Substitutions in a nanobody against a Clostridium PqqD family protein

The surface this nanobody covers has three parts: the exposed edge of a strand with the loop that follows it, a neighboring patch of helices, and a loop rich in charged side chains. They belong to a coenzyme PQQ synthesis D family protein from Clostridium. All structures and outcomes here are plausible predictions from a structural model, unverified by measurement.

Target sequence: MKKKECNKKDNINKKANYNFLLYVPEIKYNNWKVVDNKVVIYFEVKDPVKRFIGWLYKTSPSCDITFDELCTKAWLLIDGKRCVYDIAKIMAKECNESIDSSIHRVVPYIHHIAKKGWISFKEVKKVS

Starting nanobody: EVQLVESGGGLVQAGGSLRLSCVASGINLRSYALAWYRQPPGNERDWVATIGNTLTLYADSVKGRFTVSRDNAKNTLYLQMNSLEPEDTATYYCWDKKRRIWGQGTLVTVSS

Backbone model:
Amino acid sequence: MKKKECNKKDNINKKANYNFLLYVPEIKYNNWKVVDNKVVIYFEVKDPVKRFIGWLYKTSPSCDITFDELCTKAWLLIDGKRCVYDIAKIMAKECNESIDSSIHRVVPYIHHIAKKGWISFKEVKKVS
Amino acid sequence: EVQLVESGGGLVQAGGSLRLSCVASGINLRSYALAWYRQPPGNERDWVATIGNTLTLYADSVKGRFTVSRDNAKNTLYLQMNSLEPEDTATYYCWDKKRRIWGQGTLVTVSS
């Protein structure tokens, strides 16, 4: 069963992940809610065929994606102040796991939602 | 117009308890993520807690001592603070994550 949920095998490069860990994410996409303790992202179907079919059947062509509990927690921790590493530290404690294990889950998730355009990065946090 | 108003701050001795309130007007708090932040004197705002519906997340420094909750009927966010320490002294702010709206803050002072 092949799923591309966390892009685990795409983030093996530790040095590239180190630089990304200092980025400070900020939620950019506003069409979301918390329903039954899970983040739900709402967006329009842009496929012209699906939009035409919705018009024909008098239905609204829309989609949503519901985050699982871990992705919901990570999303809610995005505040434009803490960097990706800070999010991973909090998630490690929430899941009672090592920081390395948390980074392996959090980095692909953040990268994925950035690629979707749902977040942006303000600046790189300084390492002290 | 959307406003968040904190109250319940004050002076308390170490080991004591306080309950902060954040009343929202102009919005319905249901289905939104809300958070508490605090700003110690001379420092930046630090995250304290976040609540979705009933899902809660806490900073390590307050976990087990603070409880965030909400009353949707009163459109109010609460922060119950127990076992207060002098390091908890700060101005406490509530924050609406979706709208990026801050309250004006309420000062909590914990004496040793």

Numbering is sequential along each chain and follows no antibody scheme. Target residues are labeled as such, and all others are the binder's. At the start, CDR1 lies along the strand at target Trp32 to Val34, CDR2 spans target Asn37 and the helices, and CDR3 reaches target Ile27, Trp32 and Leu76. Each variant is made from the best design so far, the baseline, and compared with it.

1. The modeled complex suggests that p.Ser31Glu/p.Ala33Val greatly loosens binding. In the baseline's CDR1, Ser31 rests against target Lys33 and shares a backbone hydrogen bond with target Val34, while Ala33 lies on target Trp32. The variant cannot be placed reliably, so its contacts are unknown. Branched valine may crowd the tryptophan ring, though glutamate could also be responsible.

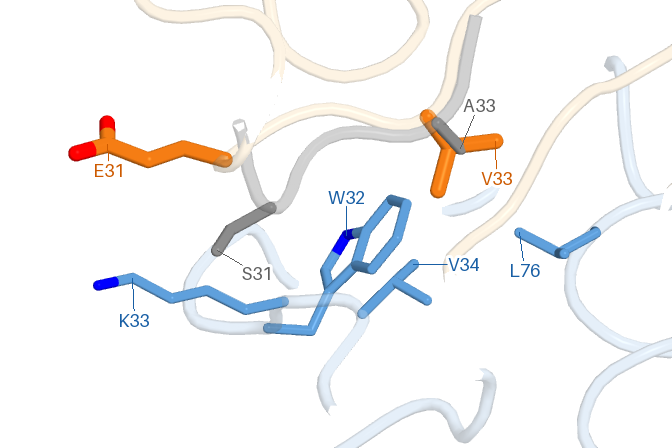
Substitutions p.Ser31Glu/p.Ala33Val overlaid on the baseline pose, with old side chains in gray, new ones in orange, and target Trp32, Lys33 and Val34 in blue. These views use one predicted model apiece and draw its polar contacts as dashes; the discussion ignores those that don't recur across predictions.

2. For p.Thr50Arg/p.Asn53Met, the predicted call is far worse. In CDR2, Thr50 only grazes target Leu76, whereas Asn53 touches target Val34 and hydrogen bonds to the backbone of target Asp36 and Asn37. No dependable arrangement emerges for the variant. Methionine lacks the amide behind those bonds, and arginine may be too long for the threonine's place.

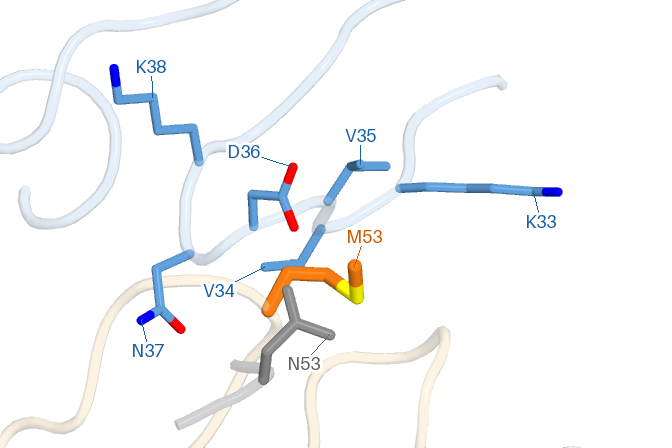
Substitution p.Asn53Met on the baseline pose, beside target Val34, Asp36 and Asn37.

3. In the model, p.Leu57Asn/p.Arg100Ile appears to compromise binding severely. Leu57 in CDR2 sits against target Lys73, Leu77 and Glu94 on the helices, and Arg100 in CDR3 hydrogen bonds to the backbone of target Ile27. The variant's position is uncertain. A short polar asparagine probably covers the helical patch poorly, but its effect cannot be separated from the isoleucine's.

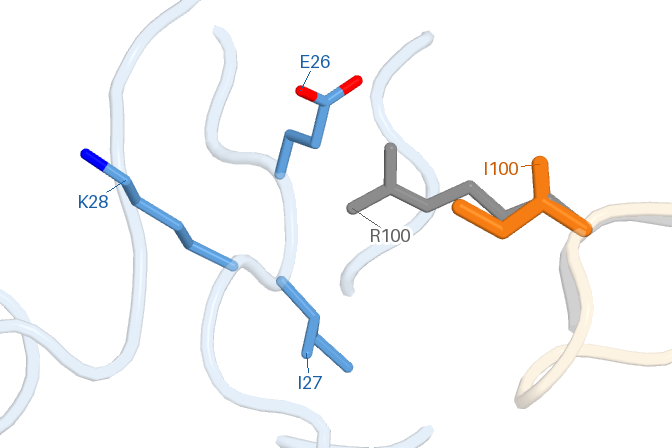
Substitution p.Arg100Ile on the baseline pose, near target Glu26, Ile27 and Lys28.

4. The modeled complex suggests that p.Leu29Ile/p.Ser31Tyr tightens binding, and this variant becomes the baseline. Position 29 has no lasting target contact before or after. Tyr31 keeps the serine's contact with target Lys33 and its backbone bond to target Val34. Elsewhere, Asn53 loses its bonds to the backbone of target Asp36 and Asn37, and Lys98 loses one to that of target Trp32. The contacts do not explain the gain.

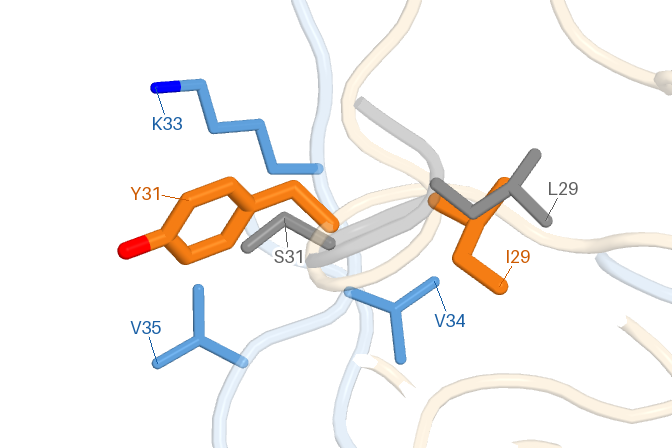
Substitutions p.Leu29Ile/p.Ser31Tyr with target Lys33, Val34 and Val35.

5. For p.Asn53His/p.Leu55Met/p.Arg100Leu, the computed call is worse. His53 still touches target Asn37 and adds a hydrogen bond to it from its own backbone. Met55 retains the leucine's contacts with target Asn37 and Lys73 and extends to target Thr72 and Leu76, while Lys98 regains its bond to target Trp32. Leu100, however, gives up the arginine's salt bridge with target Glu26 and its bond to target Ile27. No substitution is isolated, but added contacts evidently need not improve a design.

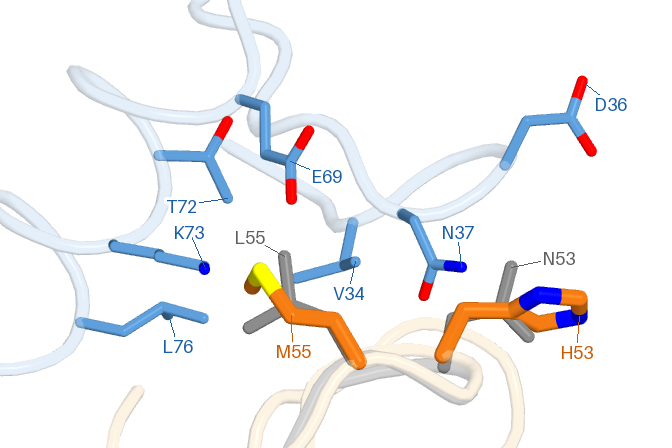
Substitutions p.Asn53His/p.Leu55Met with target Asn37, Thr72, Lys73 and Leu76.

6. As modeled, p.Thr54Gly/p.Leu55Gly/p.Lys98Ile appears to weaken binding sharply. Thr54 and Leu55 both hydrogen bond to target Asn37 through their backbones, and the threonine hydroxyl adds another bond. Lys98 lies against target Asn30 and Trp32, bonding to the former's backbone. The variant finds no convincing fit. Adjacent glycines may make CDR2 too flexible, and isoleucine has no side-chain donor to replace the lysine's.

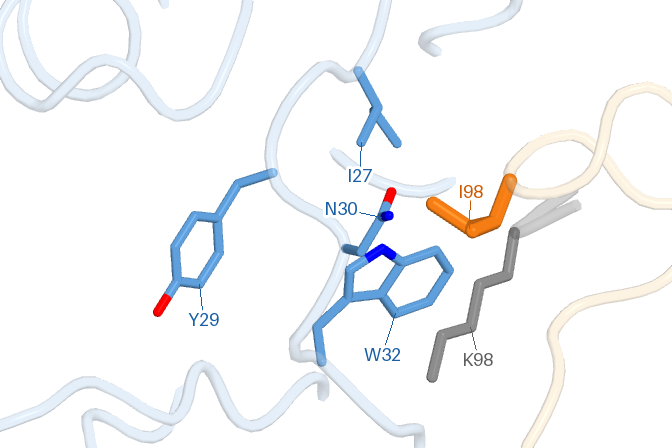
Substitution p.Lys98Ile on the baseline pose, near target Asn30 and Trp32.

7. The modeled complex points to much looser binding for p.Tyr32Phe/p.Trp95Asn/p.Lys97Trp. Tyr32 only brushes the target, but Trp95 leans on target Asp79. Lys97 runs past target Ile27, Trp32 and Leu76 and hydrogen bonds to the backbone of target Leu76 and Ile78. With no trustworthy placement for the variant, one inference is that a rigid indole cannot follow the slender lysine's path. Shrinking Trp95 may also cost packing.

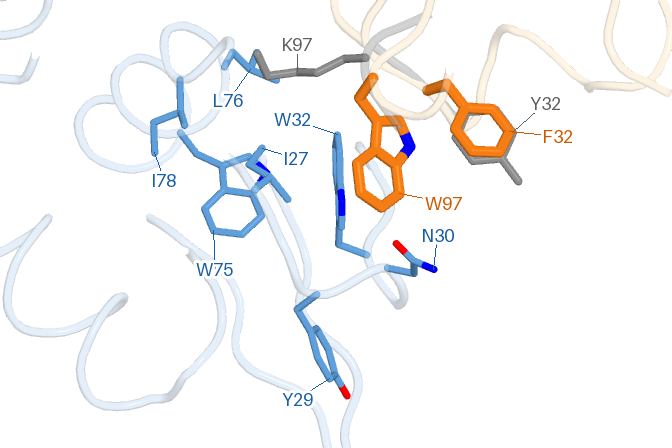
Substitutions p.Tyr32Phe/p.Lys97Trp on the baseline pose, with target Ile27, Trp32, Leu76 and Ile78.

8. For p.Tyr31Gly/p.Leu55Arg/p.Leu57His, the predicted call is much worse. Glycine removes the side chain beside target Lys33, and both leucines that meet target Lys73 become polar. The new contacts cannot be assigned. Arginine could repel that lysine, where leucine can lie comfortably along its hydrocarbon stem.

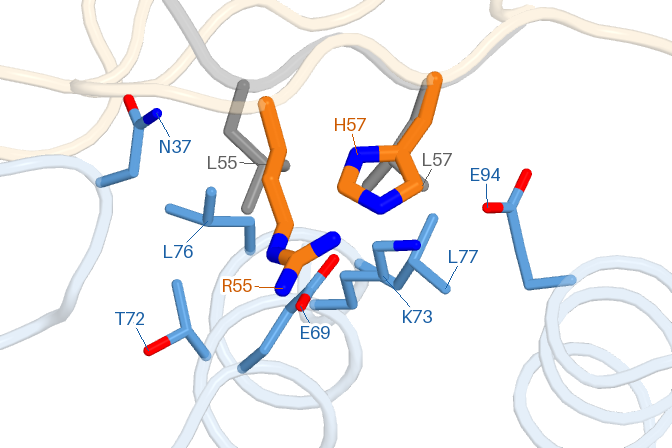
Substitutions p.Leu55Arg/p.Leu57His on the baseline pose, with target Asn37, Lys73, Leu77 and Glu94.

9. In the prediction, p.Asn53Tyr/p.Leu55Asn appears to compromise binding heavily. Both original residues touch target Asn37, and Leu55 also meets target Lys73. The model does not settle on a bound arrangement. Tyrosine may be too bulky beside the target loop, while asparagine removes nonpolar surface between that loop and the helix.

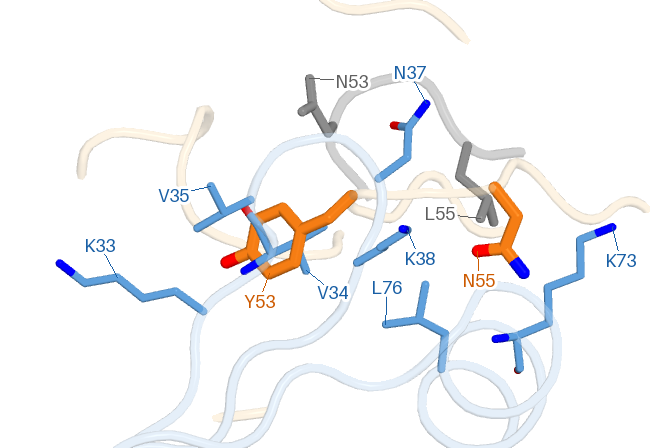
Substitutions p.Asn53Tyr/p.Leu55Asn on the baseline pose, with target Val34, Asn37 and Lys73.

10. The modeled complex suggests that p.Lys97Val/p.Arg100Lys leaves binding about the same, so the baseline stands. Val97 keeps only the contact with target Trp32 and loses the lysine's hydrogen bonds. Lys100 still bonds to the backbone of target Ile27 and touches target Glu26, without the salt bridge. Other gains may compensate: Ala33 meets target Leu76, framework Tyr37 settles against target Asp79, and Lys98 bonds to the backbone of target Trp32. The bonds made by Lys97 thus look dispensable in this setting.

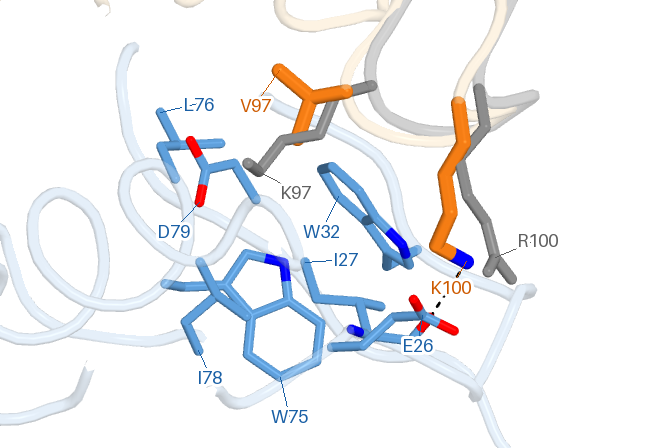
Substitutions p.Lys97Val/p.Arg100Lys with target Glu26, Ile27, Trp32 and Leu76.

11. For p.Tyr31Asn/p.Tyr32Leu, the computed call is better, and both substitutions enter the baseline. Asn31 holds the same contacts with target Lys33 and Val34, and Leu32 stays at the margin, just brushing target Val34. The difference shows in CDR2, where Asn53 now rests on target Val34 and hydrogen bonds to the backbone of target Val34 and Asp36. Replacing two aromatic rings may let the neighboring loop seat more closely.

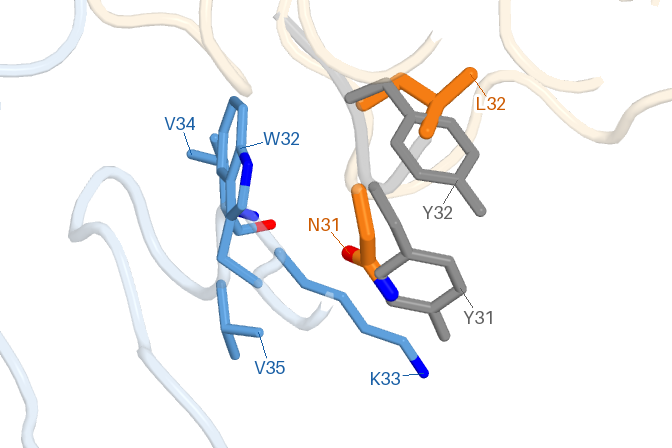
Substitutions p.Tyr31Asn/p.Tyr32Leu with target Trp32, Lys33 and Val34.

12. In the model, p.Asn31Ser/p.Leu57Ile appears to compromise binding. Ser31 keeps the strand contacts, and Ile57 meets target Lys73, Leu77 and Glu94 as leucine does. Yet Asn53 loses its bond to the backbone of target Val34, along with the bond from its own backbone to target Asn37. Either conservative substitution might shift CDR2 enough to disturb them.

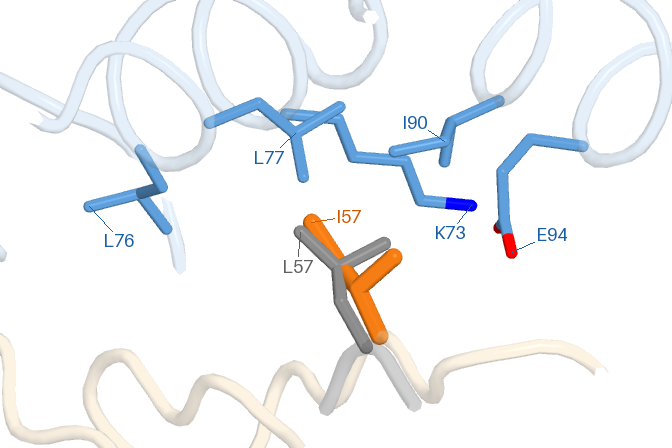
Substitution p.Leu57Ile with target Lys73, Leu77 and Glu94.

13. The modeled complex suggests far looser binding with p.Ala33Val/p.Leu55Gln. The baseline has Ala33 on target Trp32 and Leu55 against target Asn37 and Lys73, but the variant has no reliable placement. This echoes variant 1 and is consistent with limited room at position 33, although putting polar glutamine in the leucine's place could be enough.

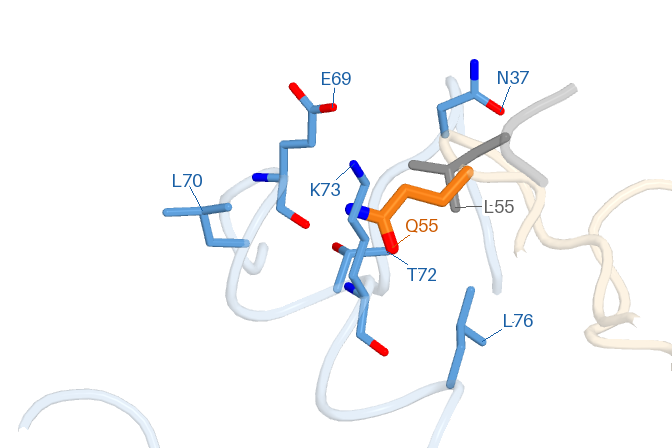
Substitution p.Leu55Gln on the baseline pose, with target Asn37, Lys73 and Leu76.

14. For p.Ala33Val/p.Gly52Arg, the predicted call is far worse. Ala33 adjoins target Trp32, while Gly52 lightly touches target Val34, Asn37 and Leu76. No credible complex results. Both substitutions enlarge very small residues close to the target, so crowding is a reasonable inference.

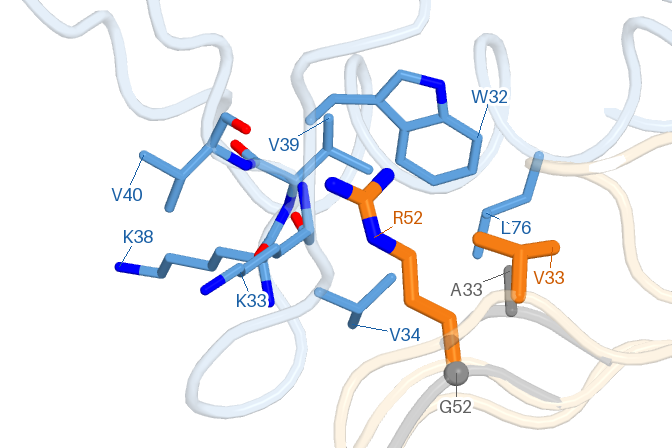
Substitutions p.Ala33Val/p.Gly52Arg on the baseline pose, with target Trp32, Val34 and Leu76.

15. As computed, p.Asn31Phe/p.Lys98Phe appears to weaken binding. Phe31 preserves the strand contacts and adds target Val35. Phe98 loses the lysine's bond to the backbone of target Asn30 and only skims target Trp32. Asn53 also loses its hold on target Val34 and Asp36. An aromatic residue at 31 accompanies lost Asn53 bonds in the improved variant 4 too, so those losses may not be the whole explanation.

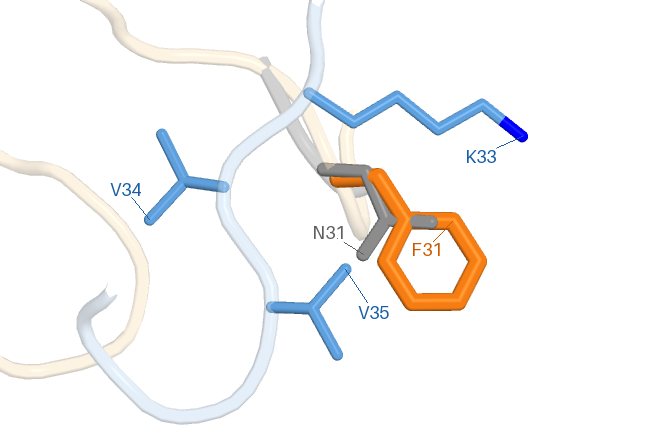
Substitution p.Asn31Phe with target Lys33, Val34 and Val35.

16. The modeled complex suggests that p.Arg30Ile/p.Lys98Asn/p.Arg100Asn tightens binding, and all three are carried forward. Position 30 makes no persistent target contact in either form. Asn98 stays against target Trp32 and bonds to its backbone, whereas the lysine bonds to target Asn30. Asn100 has no regular partner, which ends both the arginine's salt bridge with target Glu26 and its proximity to positive target Lys28. Shedding three positive charges may suit this lysine-rich target, but no single substitution can take the credit.

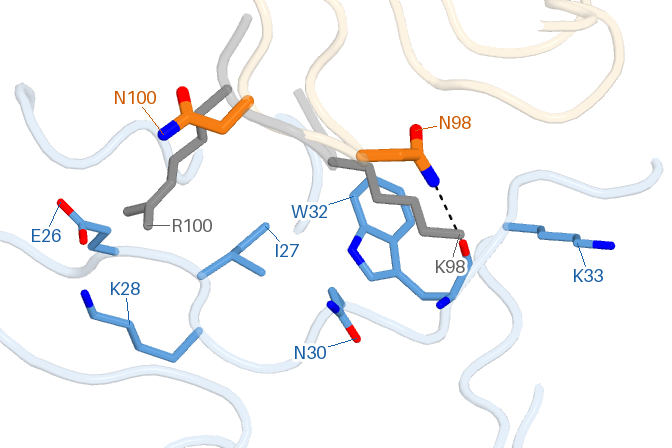
Substitutions p.Lys98Asn/p.Arg100Asn with target Glu26, Lys28, Asn30 and Trp32.

17. In the model, p.Ala33Arg/p.Thr54Ser appears to compromise binding greatly. Ala33 lies on target Trp32 and Thr54 hydrogen bonds to target Asn37, while the variant's contacts remain unresolved. Serine retains a hydroxyl, so the large, charged arginine is the likelier cause, though it is not tested alone.

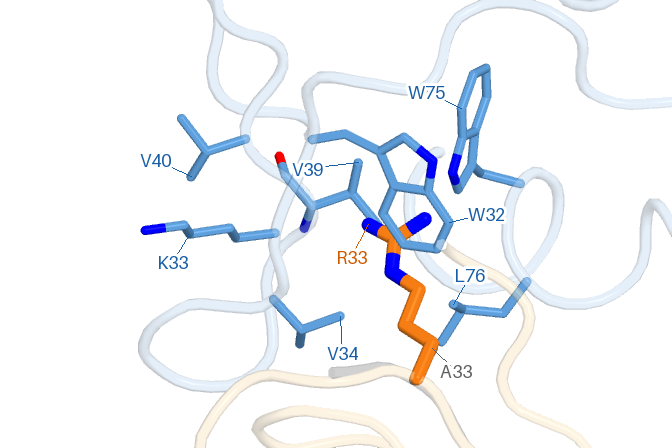
Substitution p.Ala33Arg on the baseline pose, with target Trp32, Val34, Trp75 and Leu76.

The best design overall is variant 16, which is predicted to bind far better than the start, with a confidently modeled interface. It carries p.Leu29Ile/p.Arg30Ile/p.Ser31Asn/p.Tyr32Leu/p.Lys98Asn/p.Arg100Asn.

Final nanobody: EVQLVESGGGLVQAGGSLRLSCVASGINIINLALAWYRQPPGNERDWVATIGNTLTLYADSVKGRFTVSRDNAKNTLYLQMNSLEPEDTATYYCWDKNRNIWGQGTLVTVSS

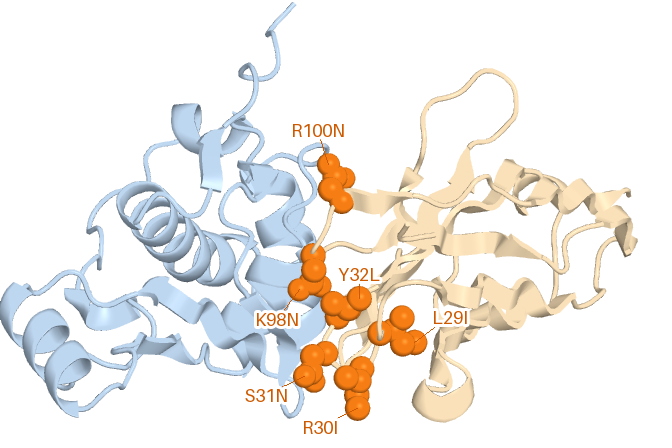
The final complex, with the target in pale blue, the binder in pale orange, and side chains that differ from the start as orange spheres.

Along the target strand, the predictions favor a backbone pairing between position 31 and target Val34. Several side chains support it, with Asn31 beside Leu32 faring best. They also favor small residues nearby, especially Ala33 against target Trp32. Every variant that enlarges it fares far worse, although each carries a second substitution.

In CDR2, the predictions favor polar Asn53 and Thr54 for hydrogen bonding around target Asn37, then nonpolar Leu55 and Leu57 against the helices. In CDR3, they accept lysine at 97, or valine alongside Lys100, and prefer a hydrogen-bonding side chain at 98. Position 100 needs no salt bridge, and the best combination is neutral at 30, 98 and 100.

The rest of the modeled interface includes Tyr37 and Trp95 on target Asp79, and Trp47 on target Leu77, Arg82 and Ile90. Glu44, Asp60 and Lys63 form salt bridges with target Lys81, Lys93 and Glu94, respectively. Of these binder residues only Trp95 is varied, so the preferences of the others are untested.

Judging from substitutions made in combination, the predictions favor avoiding bulk at 33, 50 and 52, larger replacements for Asn53, glycines at 54 and 55, polar residues at 55 and 57, tryptophan at 97, and hydrophobic residues at 98.